# Substitutions in an antibody Fv designed against a DUF1659 domain-containing protein

Target, a DUF1659 domain-containing protein from Lactobacillaceae: MKKTWIKANATYTMVGAGHEKGLRRNFTNVVEDVSDEQLTKFGAVLADLSGDSFEKVVVNNATIIAE

Starting Fv, numbered sequentially along each chain: VH: EVQLVESGGGLVQPGGSLRLSCAASGFTSDPLLLSWVRQAPGKGLEWVATIRIARNAIYYLDSVKGRFTISRDSSKNTLYLQMNSLRAEDTAVYYCAPMDEQGSFYWGQGTLVTVSS VL: DIQMTQSPSSLSASVGDRVTITCKASQNIDLYFAWYQQKPGKAPKTLIYLAFALHTGVPSRFSGSGSGTDFTLTISSLQPEDFATYFCLQFKGGPGTFGQGTKVEIK

All structures and binding outcomes described here were computed predictions rather than measurements.

## Light L31Q, Y49D and L50N

Relative to the starting design, light L31Q, Y49D and L50N seemed to leave predicted complex formation about unchanged. Light Gln31 in CDR-L1 kept target Lys41 and Phe42 and added Gln38, whereas framework Asp49 lost target Phe27 and CDR-L2 Asn50 lost target Leu46. The pose shifted, and light Asp30 formed a salt bridge with target Lys41. Gains and losses may have cancelled, and the starting design remained the current lead.

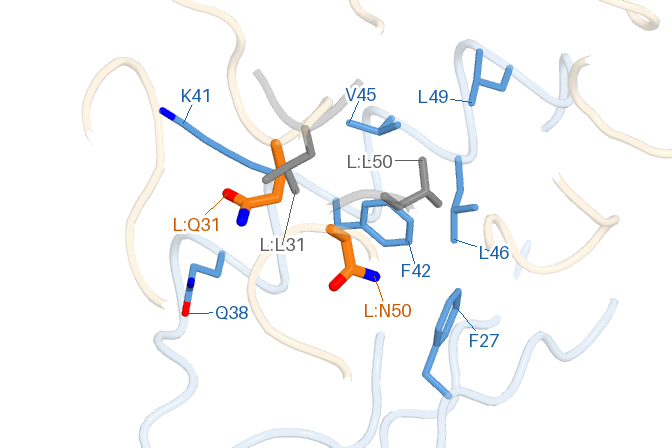
Light L31Q and L50N near target Lys41, Phe42 and Leu46, with old side chains gray, new ones orange and target residues blue. Each close-up shows one of several predicted models, with close polar atoms joined by dashes; some don't hold up in repeat predictions, and the text doesn't count them.

## Heavy R52L and A54P

With heavy R52L and A54P in CDR-H2, predicted engagement with the target faded sharply. Heavy Arg52 had formed a salt bridge with target Asp48, but leucine only grazed target Leu49. Heavy Pro54 rested against target Ser50, as alanine had. The lost charge pair was the likelier cause, although proline may also have strained the loop.

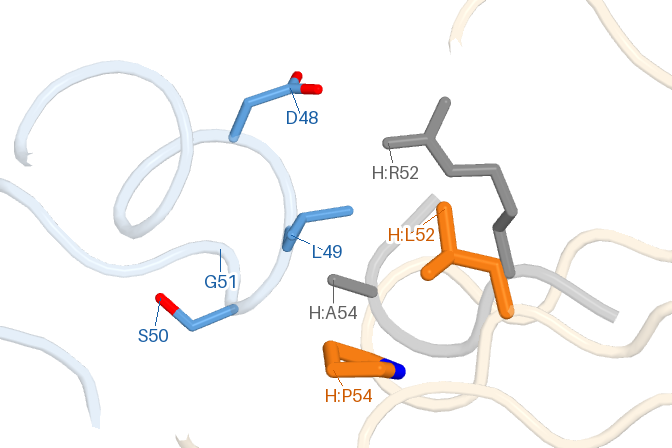
Heavy R52L and A54P near target Asp48, Leu49 and Ser50.

## Heavy L32M and light Y49V

In the heavy L32M, light Y49V candidate, predicted recognition roughly equalled that of the current lead, which was retained. Heavy Met32 in CDR-H1 preserved leucine's packing against target Leu49 and Ser50, while heavy Leu33 gained contact with that leucine. Light Val49 lost target Phe27, again suggesting that this framework contact was dispensable.

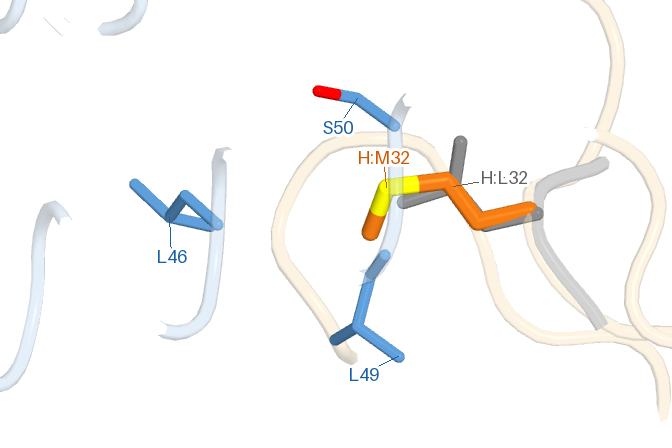
Heavy L32M beside target Leu49 and Ser50.

## Heavy Q102N with light L31Y and L54P

The candidate carrying heavy Q102N with light L31Y and L54P outperformed the current lead in predicted binding and replaced it. Light Tyr31 kept target Lys41 and Phe42 and reached Val45, plausibly because its broad ring covered more of the helix. Light Pro54 in CDR-L2 maintained contact with target Asn29. Heavy Asn102 in CDR-H3 gave up a hydrogen bond to the backbone of target Asn26 and most contact with Phe27, which light Phe52 now met. The individual contributions were not separable.

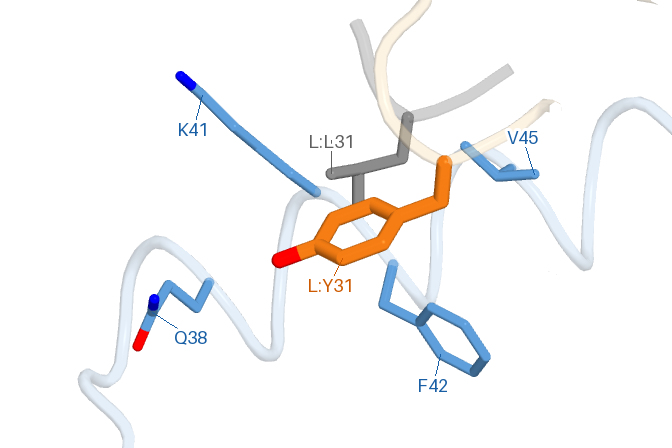
Light L31Y beside target Lys41, Phe42 and Val45.

## Heavy R52N and E101L with light P54F

Relative to the current lead, heavy R52N and E101L with light P54F seemed to strongly disfavor predicted complex formation. Heavy Asn52 lost the salt bridge to target Asp48, and heavy Leu101 in CDR-H3 still lay against target Arg25 but lost a backbone hydrogen bond. Light Phe54 met target Val31 instead of Asn29 as the pose shifted. A second large decline without heavy Arg52 pointed to its charge, without isolating it.

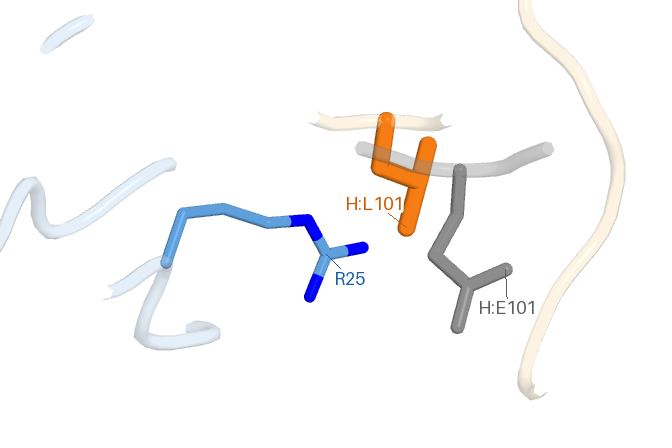
Heavy E101L beside target Arg25.

## Heavy N102I and light L50F

With heavy N102I and light L50F, modelled engagement likely weakened. Heavy Ile102 packed against target Phe27, which asparagine had only brushed, and light Phe50 added target Val45 and Leu46 to its Phe42 contact. However, light Tyr31, Phe52 and Phe91 lost target Phe42, Phe27 and Leu49, respectively. The added hydrophobic bulk may have displaced existing packing.

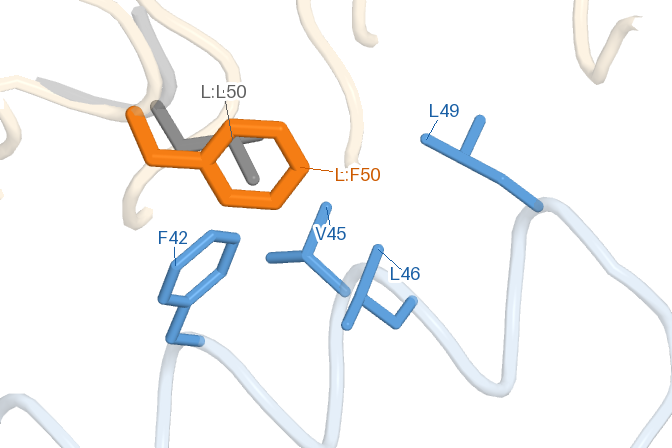
Light L50F near target Phe42, Val45 and Leu46, with the old binder laid onto the new pose.

## Light Y32F

In the light Y32F candidate, predicted recognition was far poorer than in the current lead. The CDR-L1 ring still lay against target Val45 and Leu49, but the hydrogen bond to target Asp48 disappeared. Because only a hydroxyl was removed, that bond appeared to be an important anchor.

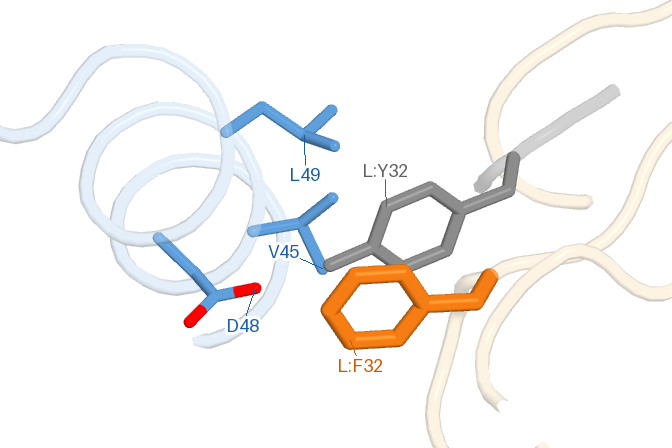
Light Y32F beside target Val45, Asp48 and Leu49.

## Light Y31G and P54L

The candidate carrying light Y31G and P54L fell far short of the current lead in predicted binding. Light Gly31 lost target Lys41 and Phe42 and scarcely reached Val45, whereas light Leu54 kept target Asn29. Uncovering the helix probably mattered more, although restoring leucine at light position 54 may have contributed.

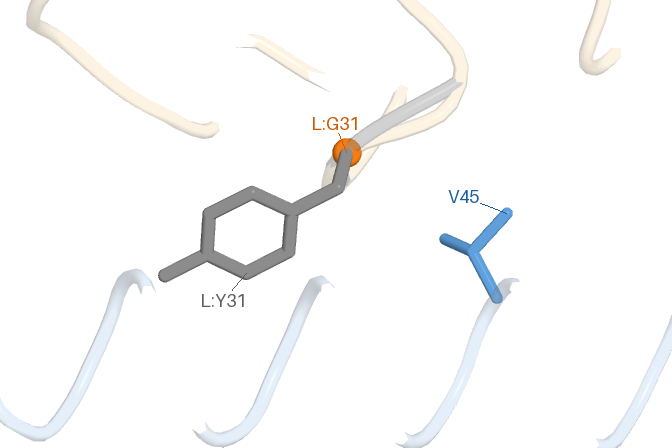
Light Y31G near target Val45, with the old binder laid onto the new pose.

## Heavy N102D

Relative to the current lead, heavy N102D seemed to disfavor predicted complex formation. Aspartate settled against target Phe27 and formed no salt bridge with nearby Arg25. The pose shifted, and light Tyr31, Phe52 and Phe91 lost the same contacts as in the N102I, L50F candidate. A carboxylate may have been poorly suited to this aromatic neighbor.

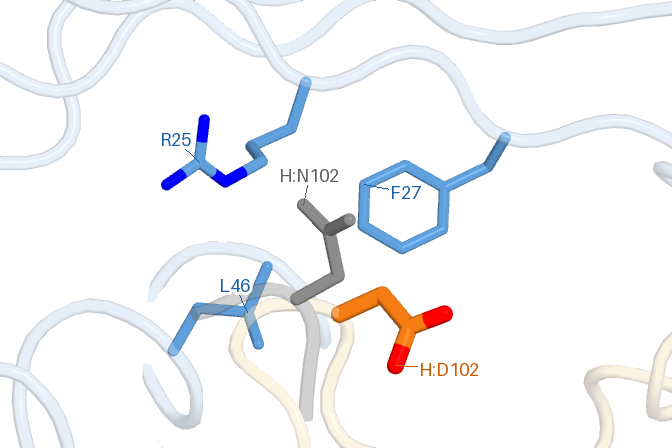
Heavy N102D near target Arg25 and Phe27.

## Heavy N56G with light Y31S and P54R

With heavy N56G and light Y31S and P54R, predicted engagement dropped steeply. Heavy position 56 in CDR-H2 made no stable target contact before or after, and light Arg54 retained target Asn29. Light Ser31 lost target Phe42 and only skimmed Lys41 and Val45, consistent with a need for more bulk there.

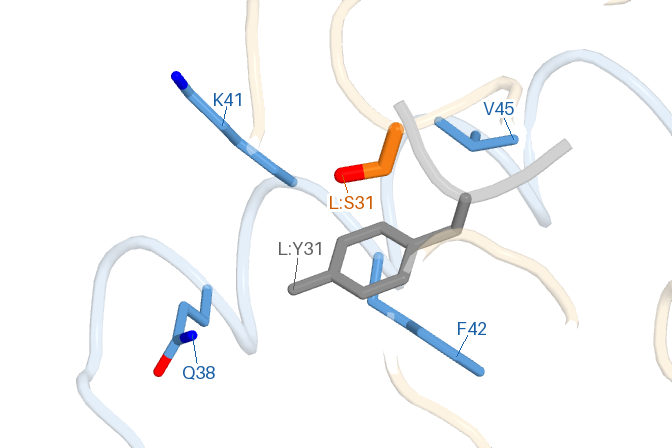
Light Y31S near target Lys41, Phe42 and Val45.

## Light Y31D and F52D

In the light Y31D, F52D candidate, predicted recognition was much poorer than in the current lead. No reliable pose emerged, so new contacts could not be assigned. Both original rings had packed against target Phe42, and two short, charged side chains presumably suited that hydrophobic surface badly.

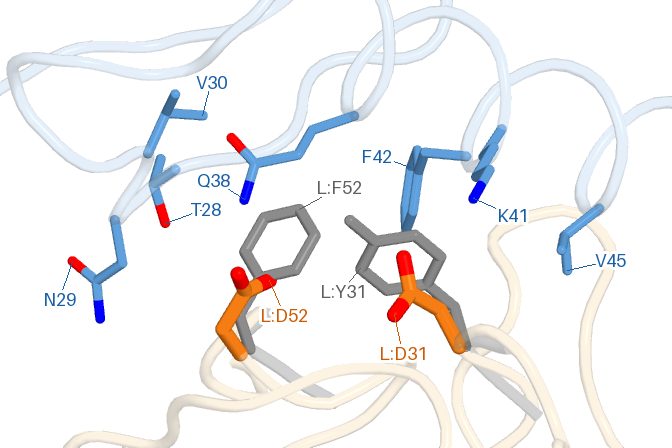
Light Y31D and F52D near target Asn29, Lys41 and Phe42, with the candidate laid onto the earlier design's pose.

## Light D30S

The candidate carrying light D30S surpassed the current lead in predicted binding and was carried forward. Aspartate at this CDR-L1 position had only grazed target Val45, and serine made similarly marginal contact with Val45 and Lys41. The contacts did not explain the gain.

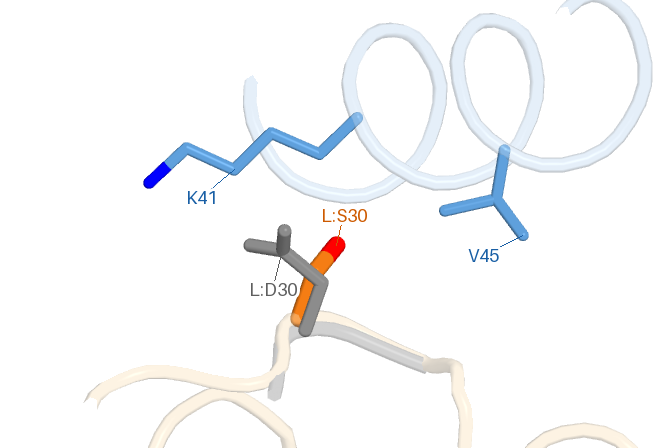
Light D30S near target Lys41 and Val45.

## Heavy N102I with light Y32W and P54S

Relative to the current lead, heavy N102I with light Y32W and P54S seemed to markedly disfavor predicted complex formation. Heavy Ile102 again met target Phe27, while light Ser54 nearly lost target Asn29. Light Trp32 preserved packing against target Val45, Asp48 and Leu49 but lacked the hydrogen bond to Asp48. As with Y32F, an aromatic ring alone appeared insufficient.

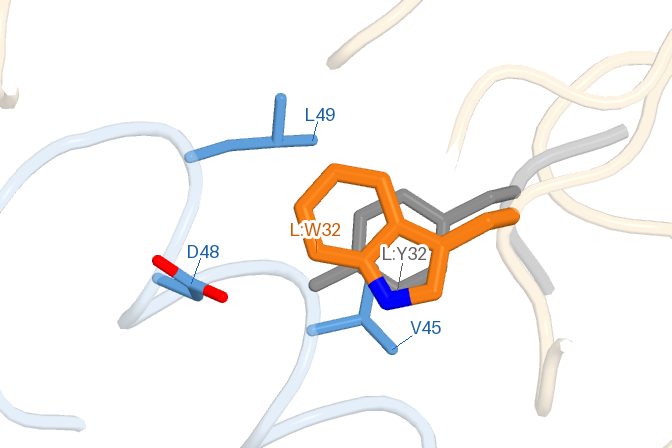
Light Y32W beside target Val45, Asp48 and Leu49.

## Light Y31H

With light Y31H, modelled engagement likely faded substantially. Histidine kept target Lys41 and Phe42 but lost Val45, and light Phe52 lost target Phe27. This single substitution suggested that the smaller, more polar ring covered the helix less effectively than tyrosine, although the contact changes were modest for so large a decline.

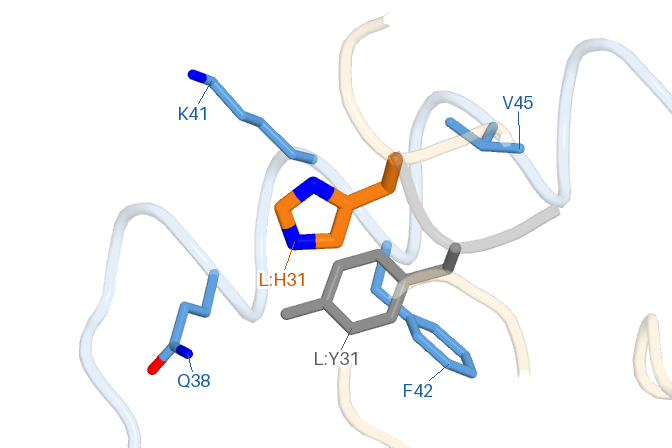
Light Y31H near target Lys41, Phe42 and Val45.

## Heavy M99Q and light A53V

In the heavy M99Q, light A53V candidate, predicted recognition improved, and it became the current lead. Light Val53 in CDR-L2 packed against target Phe27, which alanine had hardly reached. Light Phe52 left that residue for target Asn29, gaining packing and a backbone hydrogen bond. Heavy Gln99 in CDR-H3 surrendered most of methionine's contact with target Leu49. A better-seated CDR-L2 was a plausible explanation, but neither substitution was tested alone.

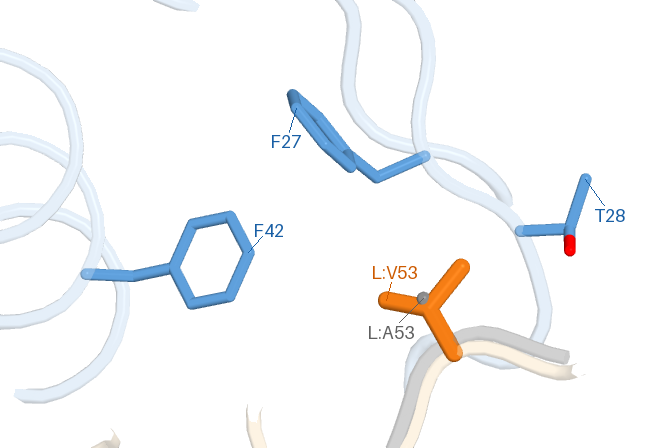
Light A53V beside target Phe27, Thr28 and Phe42.

## Light Y31S and V53A

The candidate carrying light Y31S and V53A greatly underperformed the current lead in predicted binding. Light Ser31 kept target Lys41 but lost Phe42, and light Ala53 met target Phe42 instead of Phe27. Light Phe52 lost target Asn29 and Val30, including the hydrogen bond. Shrinking both side chains probably loosened the fit at helix and loop alike.

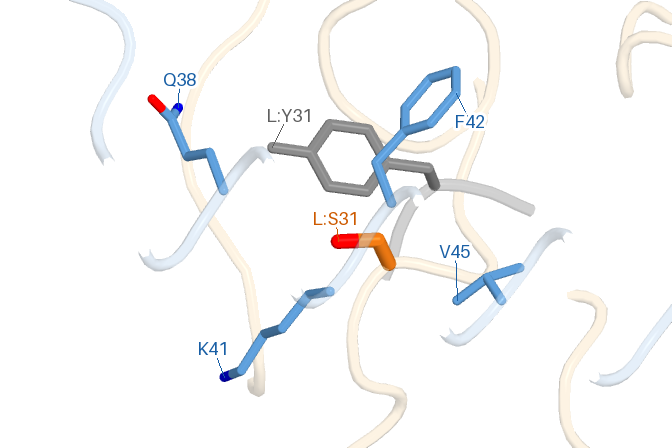
Light Y31S near target Gln38, Lys41, Phe42 and Val45.

## Final design and preferences of the target

The best design carried heavy M99Q and Q102N with light D30S, L31Y, A53V and L54P. Its predicted binding was far better than that of the starting design, and its interface was modelled with confidence.

Final Fv: VH: EVQLVESGGGLVQPGGSLRLSCAASGFTSDPLLLSWVRQAPGKGLEWVATIRIARNAIYYLDSVKGRFTISRDSSKNTLYLQMNSLRAEDTAVYYCAPQDENGSFYWGQGTLVTVSS VL: DIQMTQSPSSLSASVGDRVTITCKASQNISYYFAWYQQKPGKAPKTLIYLAFVPHTGVPSRFSGSGSGTDFTLTISSLQPEDFATYFCLQFKGGPGTFGQGTKVEIK

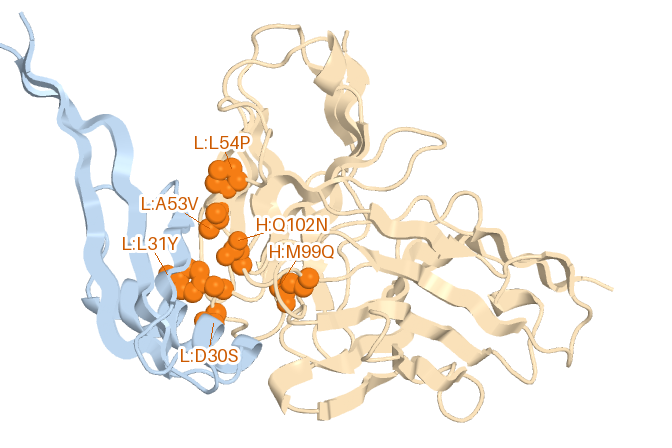
The final complex, with the target pale blue, the binder pale orange and side chains differing from the start as orange spheres.

The predictions favored a binder that surrounded target Asp48 with polar partners: salt bridges from heavy Arg52 and Arg55, and a hydrogen bond from light Tyr32. The neighboring helical surface favored aromatic and aliphatic cover, with light Tyr31, Leu50 and Phe52 on target Phe42, and light Tyr32, light Phe91 and heavy Leu32 on target Leu49.

At the adjoining strand and loop, the favored arrangement placed compact, hydrophobic light Val53 against target Phe27, light Phe52 and Pro54 against target Asn29, and neutral, polar heavy Asn102 in a hydrogen bond with target Arg25. Serine was preferred to aspartate at light position 30, while light position 49 appeared tolerant.

The predictions disfavored losing the hydroxyl of light Tyr32, placing histidine at light position 31, or placing aspartate at heavy position 102. Candidates that removed heavy Arg52, put a small side chain at light position 31, or added bulk at light position 50 and heavy position 102 also fared worse, although always with accompanying substitutions.